A phenylalanine on a beta strand, with valines and a leucine on the strands nearby, marks this site on the ATP synthase epsilon chain from an unclassified Actinomycetales organism. The site extends over a proline-containing loop to a helix rich in alanine and acidic residues. The binder is a minibinder of 78 residues, folded as two helices. Everything said here about structures and effects on binding is inferred by computation, not observed.

Target sequence: MAGKTLRVDVVSPTGVVWSGEASQVTVPSEAGSLGVLPGREPVLAVLKEGDVRVFAGGGSQDLPISGGFVSVDDDVVTVVTSDPTTLAEFAADQAAATEEA

Starting binder: SEEEERREIKEAMIEALEEMLAYAEFRIKIYEETVEEYKRSKDRKKYEKNIKILERAIEELYEVRELLKRSIKRLKKQ

A model of the two together, with the target as the first chain:
Amino acid sequence: MAGKTLRVDVVSPTGVVWSGEASQVTVPSEAGSLGVLPGREPVLAVLKEGDVRVFAGGGSQDLPISGGFVSVDDDVVTVVTSDPTTLAEFAADQAAATEEA
Amino acid sequence: SEEEERREIKEAMIEALEEMLAYAEFRIKIYEETVEEYKRSKDRKKYEKNIKILERAIEELYEVRELLKRSIKRLKKQ
Repeated sequence: MAGKTLRVDVVSPTGVVWSGEASQVTVPSEAGSLGVLPGREPVLAVLKEGDVRVFAGGGSQDLPISGGFVSVDDDVVTVVTSDPTTLAEFAADQAAATEEA
Repeated sequence: SEEEERREIKEAMIEALEEMLAYAEFRIKIYEETVEEYKRSKDRKKYEKNIKILERAIEELYEVRELLKRSIKRLKKQ
């Protein structure tokens, strides 16, 4: 059973973009599109701007990213996006939340 | 080399995740302090909606914090 699904987490500075189990994920590596299936050997790669495509629930979802990194190990896929959101936007979002609260 | 490149990528990922974790922990601290100030206020009823919004945000931030901690731990073991 362990080799049949991936545990996928896609995170950005603003939070979790996607998290769950998937049958496959495709990431936009600098060397080209990289497909990940259960049982794949460990991978660490730099990602360029493009879509992370997650295959789950019999369908697929495209998650646009501005770049980042991917780690694949033991059927766990972690994508860390380099979100273009600046620290100023994070500070503004926090100020808005405390201002309204 | 490939080995050096992989190590550099892993270190960059860990550094980014640790920064995200620190930010999540900072937001938790600020939101919790604000909730406590509102609960101690003589006008606390005025702030009941704000308290609920912040408590929901805190719950979500705890989930994010735990996900980030797990990701960092896994990368450090690789």

At the outset, Ile9, Ala12 and Met13 of the binder's first helix gather around the target's Phe69, and Leu17 and Met20 continue the row toward the target's Val80 and Pro13. The second helix meets the target's Val16 and Val76. Each round substitutes residues in the parent, the best binder so far, and is judged against it.

## Round 1: positions 12 and 68

Glycine in place of Ala12, with phenylalanine in place of Leu68, is predicted to destabilize the complex severely. In the parent, Ala12 rests against the target's Phe69, while Leu68 only grazes the target's Val11. The variant cannot be placed reliably. Glycine removes a methyl group and tends to loosen helices, and phenylalanine adds bulk, so either could be responsible.

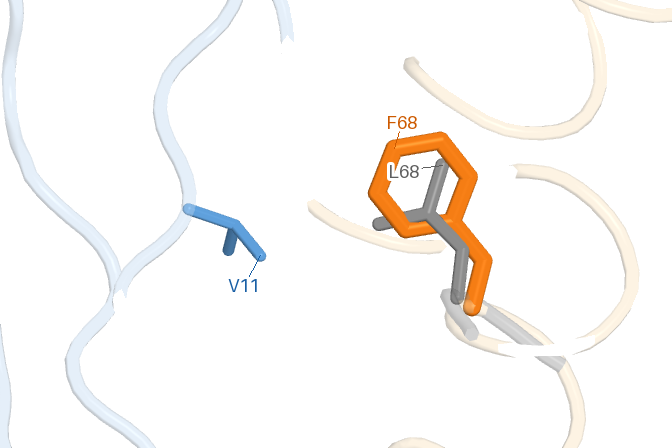
Phenylalanine in place of Leu68 near the target's Val11, with the variant laid onto the parent's pose (old side chain gray, new one orange, target residues blue). These views use one predicted model apiece and draw its polar contacts as dashes; some don't hold up in repeat predictions, and the text doesn't count them.

## Round 2: position 26

Glutamine in place of Phe26 is predicted to destabilize the complex. The variant's position becomes uncertain, although Phe26 has no consistent contact with the target. The contacts offer no explanation; perhaps the ring supports the binder's own fold.

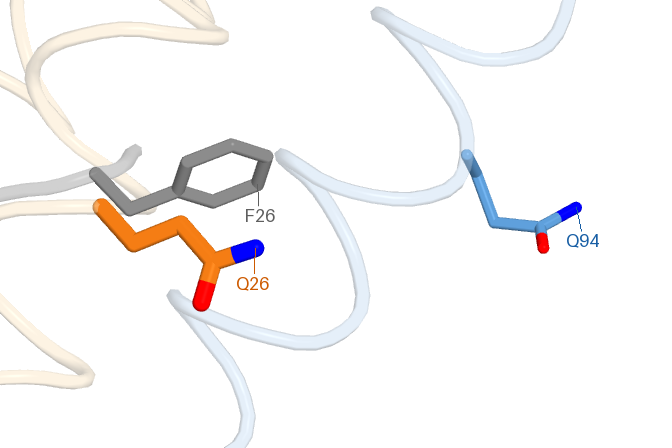
Glutamine in place of Phe26, shown with the target's Gln94.

## Round 3: positions 12 and 26

With valine in place of Ala12 and serine in place of Phe26, the prediction is a less stable complex. No dependable arrangement emerges. Branched valine might crowd the target's Phe69 where alanine fits, but losing Phe26 has already proved costly alone, so valine need not be at fault.

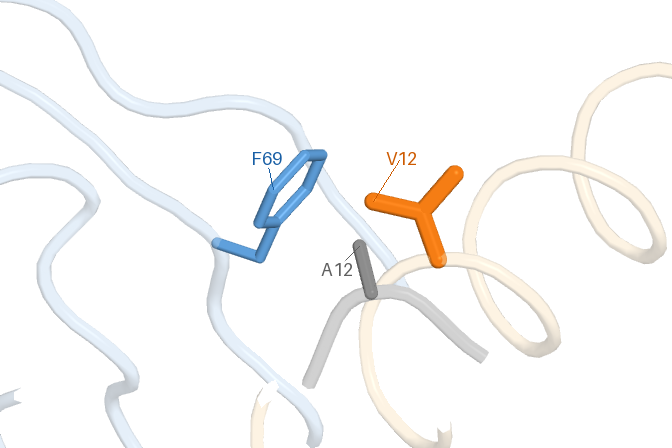
Valine in place of Ala12, beside the target's Phe69.

## Round 4: position 20

Glutamate in place of Met20 is predicted to destabilize the complex greatly. Methionine lies against the target's Ser12 and Pro13, whereas the variant finds no convincing placement. Covering a carboxylate without a positive partner is expensive, which probably makes this a poor spot for an acid.

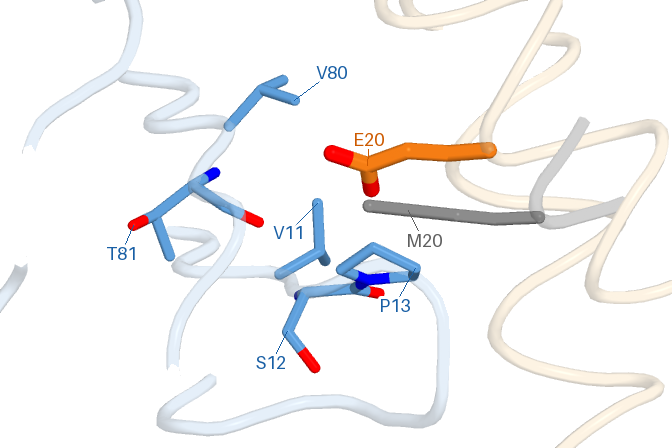
Glutamate in place of Met20, among the target's Val11, Ser12, Pro13, Val80 and Thr81.

## Round 5: positions 6 and 54

Isoleucine in place of Arg6 and tryptophan in place of Leu54 are predicted to leave the complex about as stable as before. Isoleucine only brushes the target's Leu44, as arginine does, and neither residue at position 54 holds a contact. The added hydrophobic surface apparently finds nothing to cover, and the parent stays.

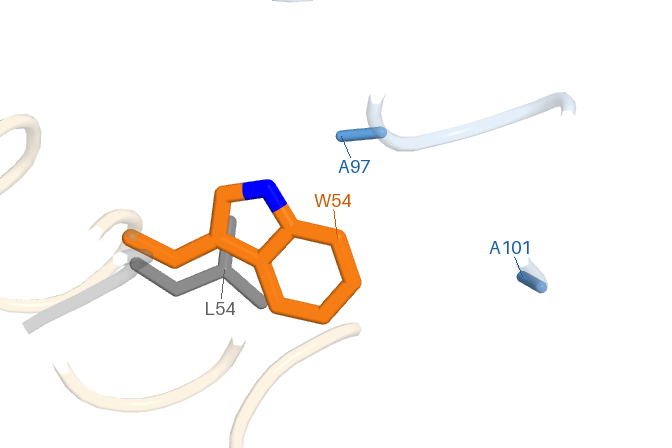
Tryptophan in place of Leu54, shown with the target's Ala97 and Ala101.

## Round 6: positions 9 and 50

Phenylalanine in place of Ile9, together with tyrosine in place of Asn50, is predicted to destabilize the complex sharply. Ile9 nestles among the target's Leu44, Ala45, Val46 and Phe69, while Asn50 has no regular partner in this parent. The variant's placement is unreliable. A rigid ring overfilling the isoleucine's space is the likelier cause, though the substitutions are not tested separately.

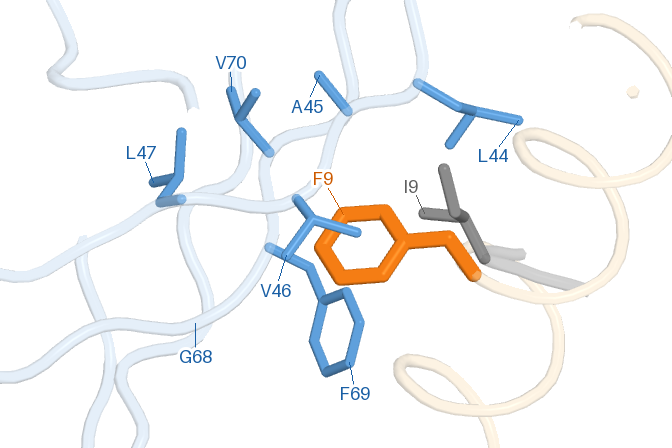
Phenylalanine in place of Ile9, laid onto the parent's pose near the target's Leu44, Ala45, Val46 and Phe69.

## Round 7: position 74

Asparagine in place of Arg74 is predicted to destabilize the complex. The binder's arginine forms a salt bridge with the target's Asp74 and leans on its Val76. Asparagine is neutral and much shorter, so it can plausibly do neither job, and the variant's position is left in doubt.

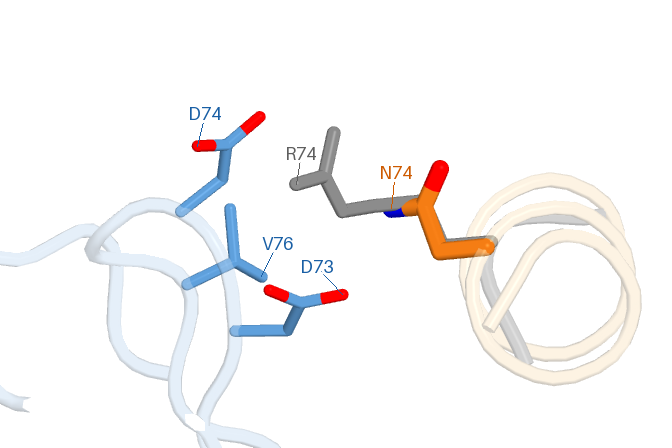
Asparagine in place of the binder's Arg74, near the target's Asp73, Asp74 and Val76.

## Round 8: position 23

A less stable complex is predicted for glutamine in place of Tyr23. The tyrosine makes only glancing contact with the target's Pro13, yet without it no clear binding arrangement appears. So light a contact hardly explains the result.

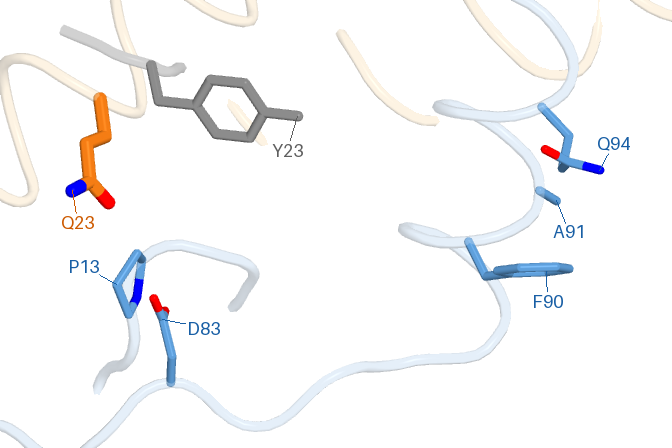
Glutamine in place of Tyr23, shown with the target's Pro13, Phe90 and Gln94.

## Round 9: positions 16 and 20

Glutamine in place of Ala16 and tyrosine in place of Met20 are predicted to stabilize the complex. Where alanine scarcely reaches the target's Val80, glutamine lies against both Val80 and Phe69. Tyrosine keeps methionine's contacts with the target's Ser12 and Pro13, adds Val80, and hydrogen bonds to the backbone of Thr81. Both seem to fill unused space, so the credit cannot be divided.

Elsewhere, the binder's Thr34 gains contact with the target's Ala96, and the binder's Arg70 no longer sits near the like charge of the target's Arg7. This variant becomes the parent.

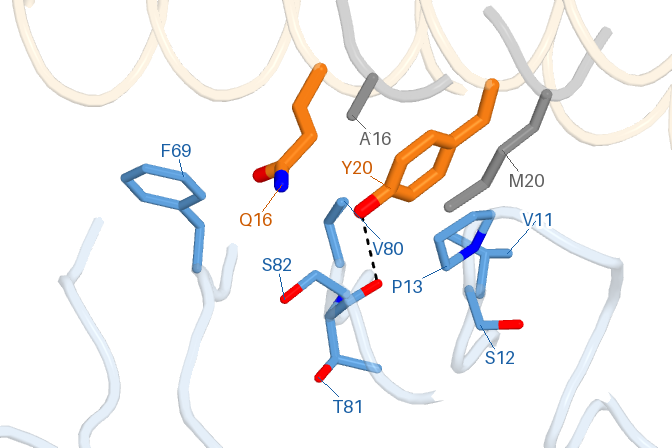
Tyrosine in place of Met20 and glutamine in place of Ala16, with the target's Pro13, Phe69, Val80 and Thr81.

## Round 10: position 20

Glutamine in place of Tyr20 is predicted to destabilize the complex. It preserves contact with the target's Pro13 and the hydrogen bond to the Thr81 backbone, but gives up Ser12 and Val80. Other contacts shift both ways: the binder's Gln16 also leaves Val80, for example, while its Arg27 gains a salt bridge to the target's Asp93. Since the Thr81 bond survives, the ring's broad surface appears to be an important part of tyrosine's value.

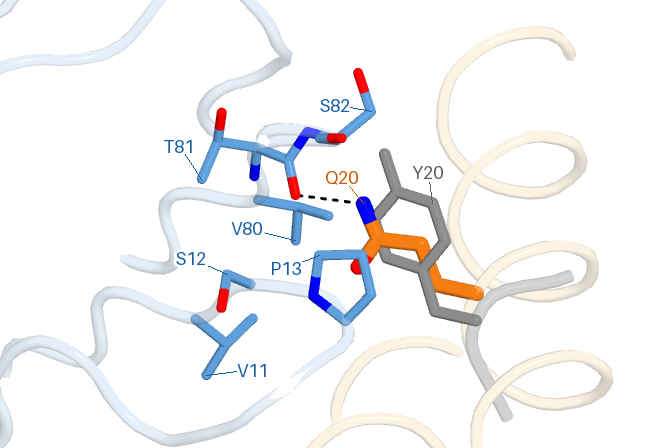
Glutamine in place of Tyr20, among the target's Ser12, Pro13, Val80 and Thr81.

## Round 11: positions 10 and 67

For glutamate in place of Lys10 with glutamine in place of Leu67, a large destabilization is predicted. In the parent, Lys10 skims the target's Leu44 and Leu67 sits against the target's Asp9. The variant has no trustworthy placement, and the charge reversal cannot be separated from the loss of leucine.

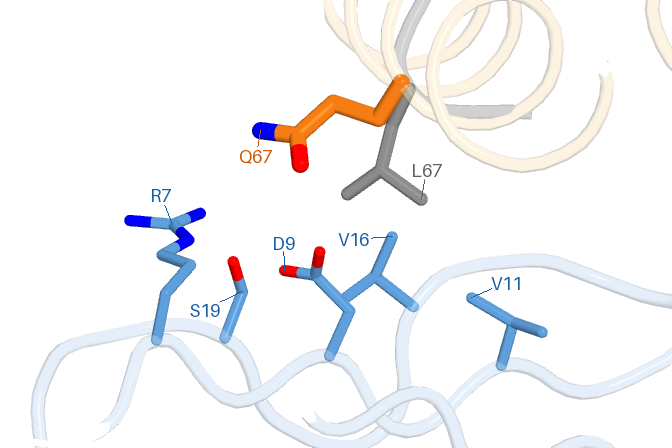
Glutamine in place of Leu67, laid onto the parent's pose near the target's Asp9, Val11 and Val16.

## Round 12: positions 34 and 38

Serine in place of Thr34 and lysine in place of Tyr38 are predicted to stabilize the complex. Serine maintains threonine's contact with the target's Ala96. Position 38 trades a hydrogen bond to the backbone of the target's Ala95 for a salt bridge with its Glu99. A positive charge should suit this acidic stretch, although serine may contribute too. Both substitutions pass into the new parent.

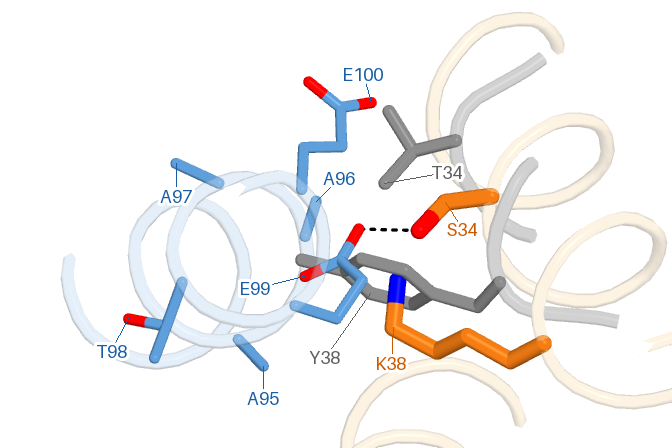
Lysine in place of Tyr38 and serine in place of Thr34, beside the target's Ala95, Ala96 and Glu99.

## Round 13: positions 31 and 67

Tryptophan in place of Tyr31, paired with methionine in place of Leu67, is predicted to destabilize the complex heavily. Tyr31 covers the target's Ala92 and Ala96 and hydrogen bonds to its Asp93, while Leu67 meets the target's Asp9. The variant cannot be positioned with any certainty. Tryptophan is larger and lacks the hydroxyl, which could spoil the fit, but methionine may share the blame.

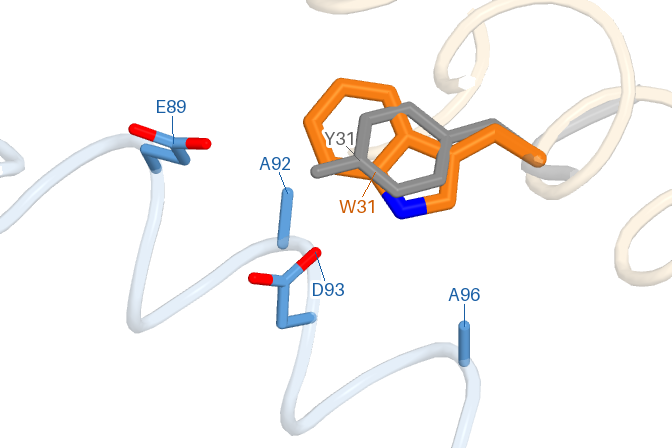
Tryptophan in place of Tyr31, laid onto the parent's pose beside the target's Ala92, Asp93 and Ala96.

## Round 14: positions 27 and 67

The complex is predicted to lose stability with tyrosine in place of Arg27 and alanine in place of Leu67. The binder also sits differently. Arginine's salt bridge to the target's Glu89 disappears, and tyrosine instead lies among the target's Phe69, Val80 and Leu87, hydrogen bonding to the backbone of Gly67 and Gly68. Alanine, now away from the target's Asp9, just reaches its Leu44. The new contacts seem not to repay the loss of the original arrangement.

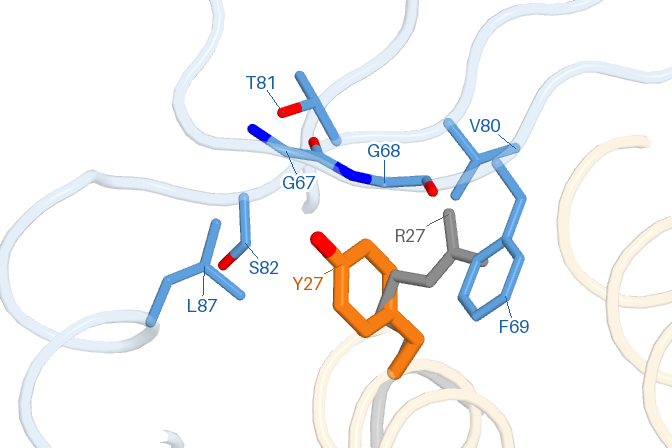
Tyrosine in place of Arg27 near the target's Gly67, Gly68, Phe69 and Val80, with the parent laid onto the new pose.

## Round 15: position 64

Tyrosine in place of Val64 is predicted to stabilize the complex greatly. In the parent, valine meets only the target's Gly15. Tyrosine spreads across the target's Val11, Thr14, Gly15 and Val16 and hydrogen bonds to the backbone of Ser12 and Pro13. Glycine leaves room for a ring to lie close, and the loop's backbone offers polar partners, which probably explains the gain from this single substitution. It is carried forward.

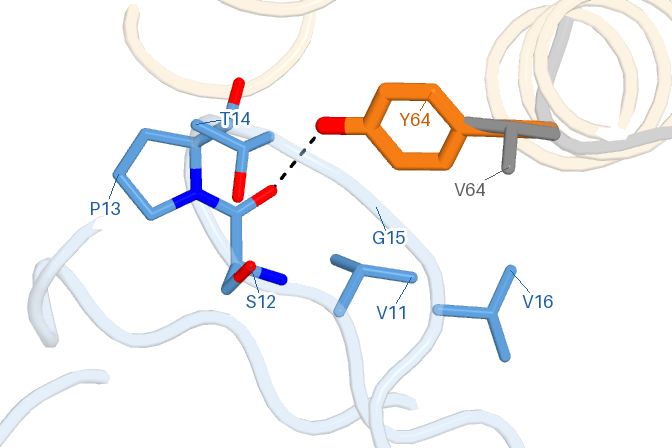
Tyrosine in place of Val64, along the target's segment from Val11 to Val16.

## Round 16: positions 41 and 54

Glycine in place of Ser41 and phenylalanine in place of Leu54 are predicted to destabilize the complex. Serine's faint contact with the target's Glu100 vanishes. Leu54 by now rests on the target's Ala95 and Ala96, and phenylalanine adds Glu99. However, the binder's Ser34 loses its hold on Ala96, and its Tyr23 loses a hydrogen bond to the target's Glu89.

The ring may displace the target's helix, or glycine may loosen the binder's loop. Tryptophan was tolerated at position 54 in round 5, but there the position made no lasting contact.

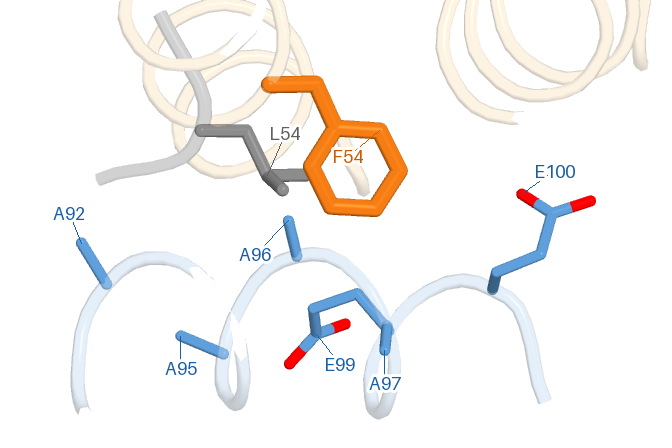
Phenylalanine in place of Leu54, by the target's Ala95, Ala96 and Glu99.

## Round 17: positions 43 and 57

With glutamate in place of Asp43 and proline in place of Ala57, predicted stability is essentially unchanged. Position 43 still holds a negative charge near the target's Glu100. Proline makes fuller contact with the target's Ala92 than alanine does, but it also tends to strain a helix. Neither substitution is kept.

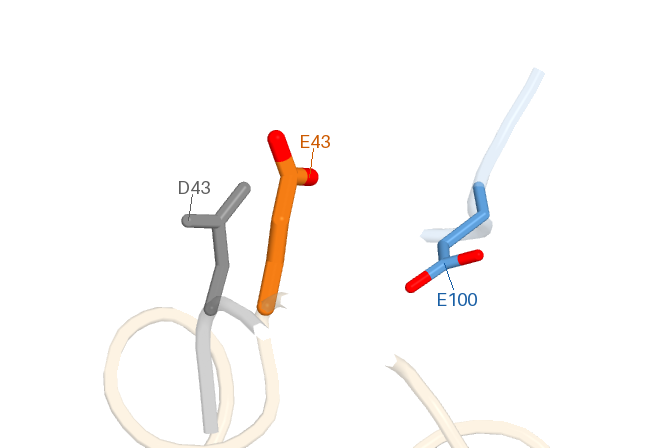
Glutamate in place of Asp43, near the target's Glu100.

## The resulting design

The best design comes from round 15 and carries Gln16, Tyr20, Ser34, Lys38 and Tyr64. It is predicted to form a far more stable complex than the starting binder, with a confidently modelled interface.

Final binder: SEEEERREIKEAMIEQLEEYLAYAEFRIKIYEESVEEKKRSKDRKKYEKNIKILERAIEELYEYRELLKRSIKRLKKQ

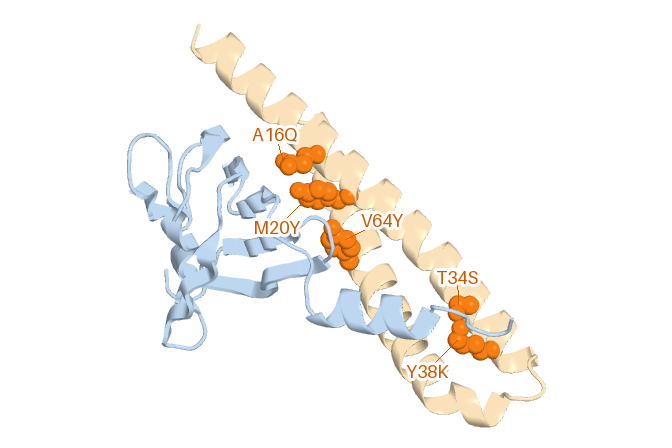
The whole final complex, with the target pale blue, the binder pale orange and the side chains that differ from the start as orange spheres.

## What the target wants

Around the target's Phe69 and Val80, the predictions favor aliphatic side chains on the binder, namely Ile9, a small Ala12, Met13 and Leu17, with Gln16 alongside. At the target's Pro13 loop, they favor tyrosines at binder positions 20 and 64, each combining broad contact with hydrogen bonding to target backbone. Tyr64 gives the clearest single gain.

Along the target's acidic helix, the favored binder offers positive charges and hydroxyls: Arg27 and Tyr23 for Glu89, Tyr31 for Asp93, and Ser34 and Lys38 for the Ala96 backbone, which is the lysine's partner in the final model instead of Glu99. The binder's Leu54 covers the alanines there. Phe26 and Arg74 are also worth keeping, although the former has no steady contact and the latter's salt bridge is absent from the final model.

The predictions argue most directly against an acid or a small amide at binder position 20. Larger rings at positions 9 and 31, and replacements for Ala12 or Leu67, also warrant caution, though each is tested only alongside another substitution.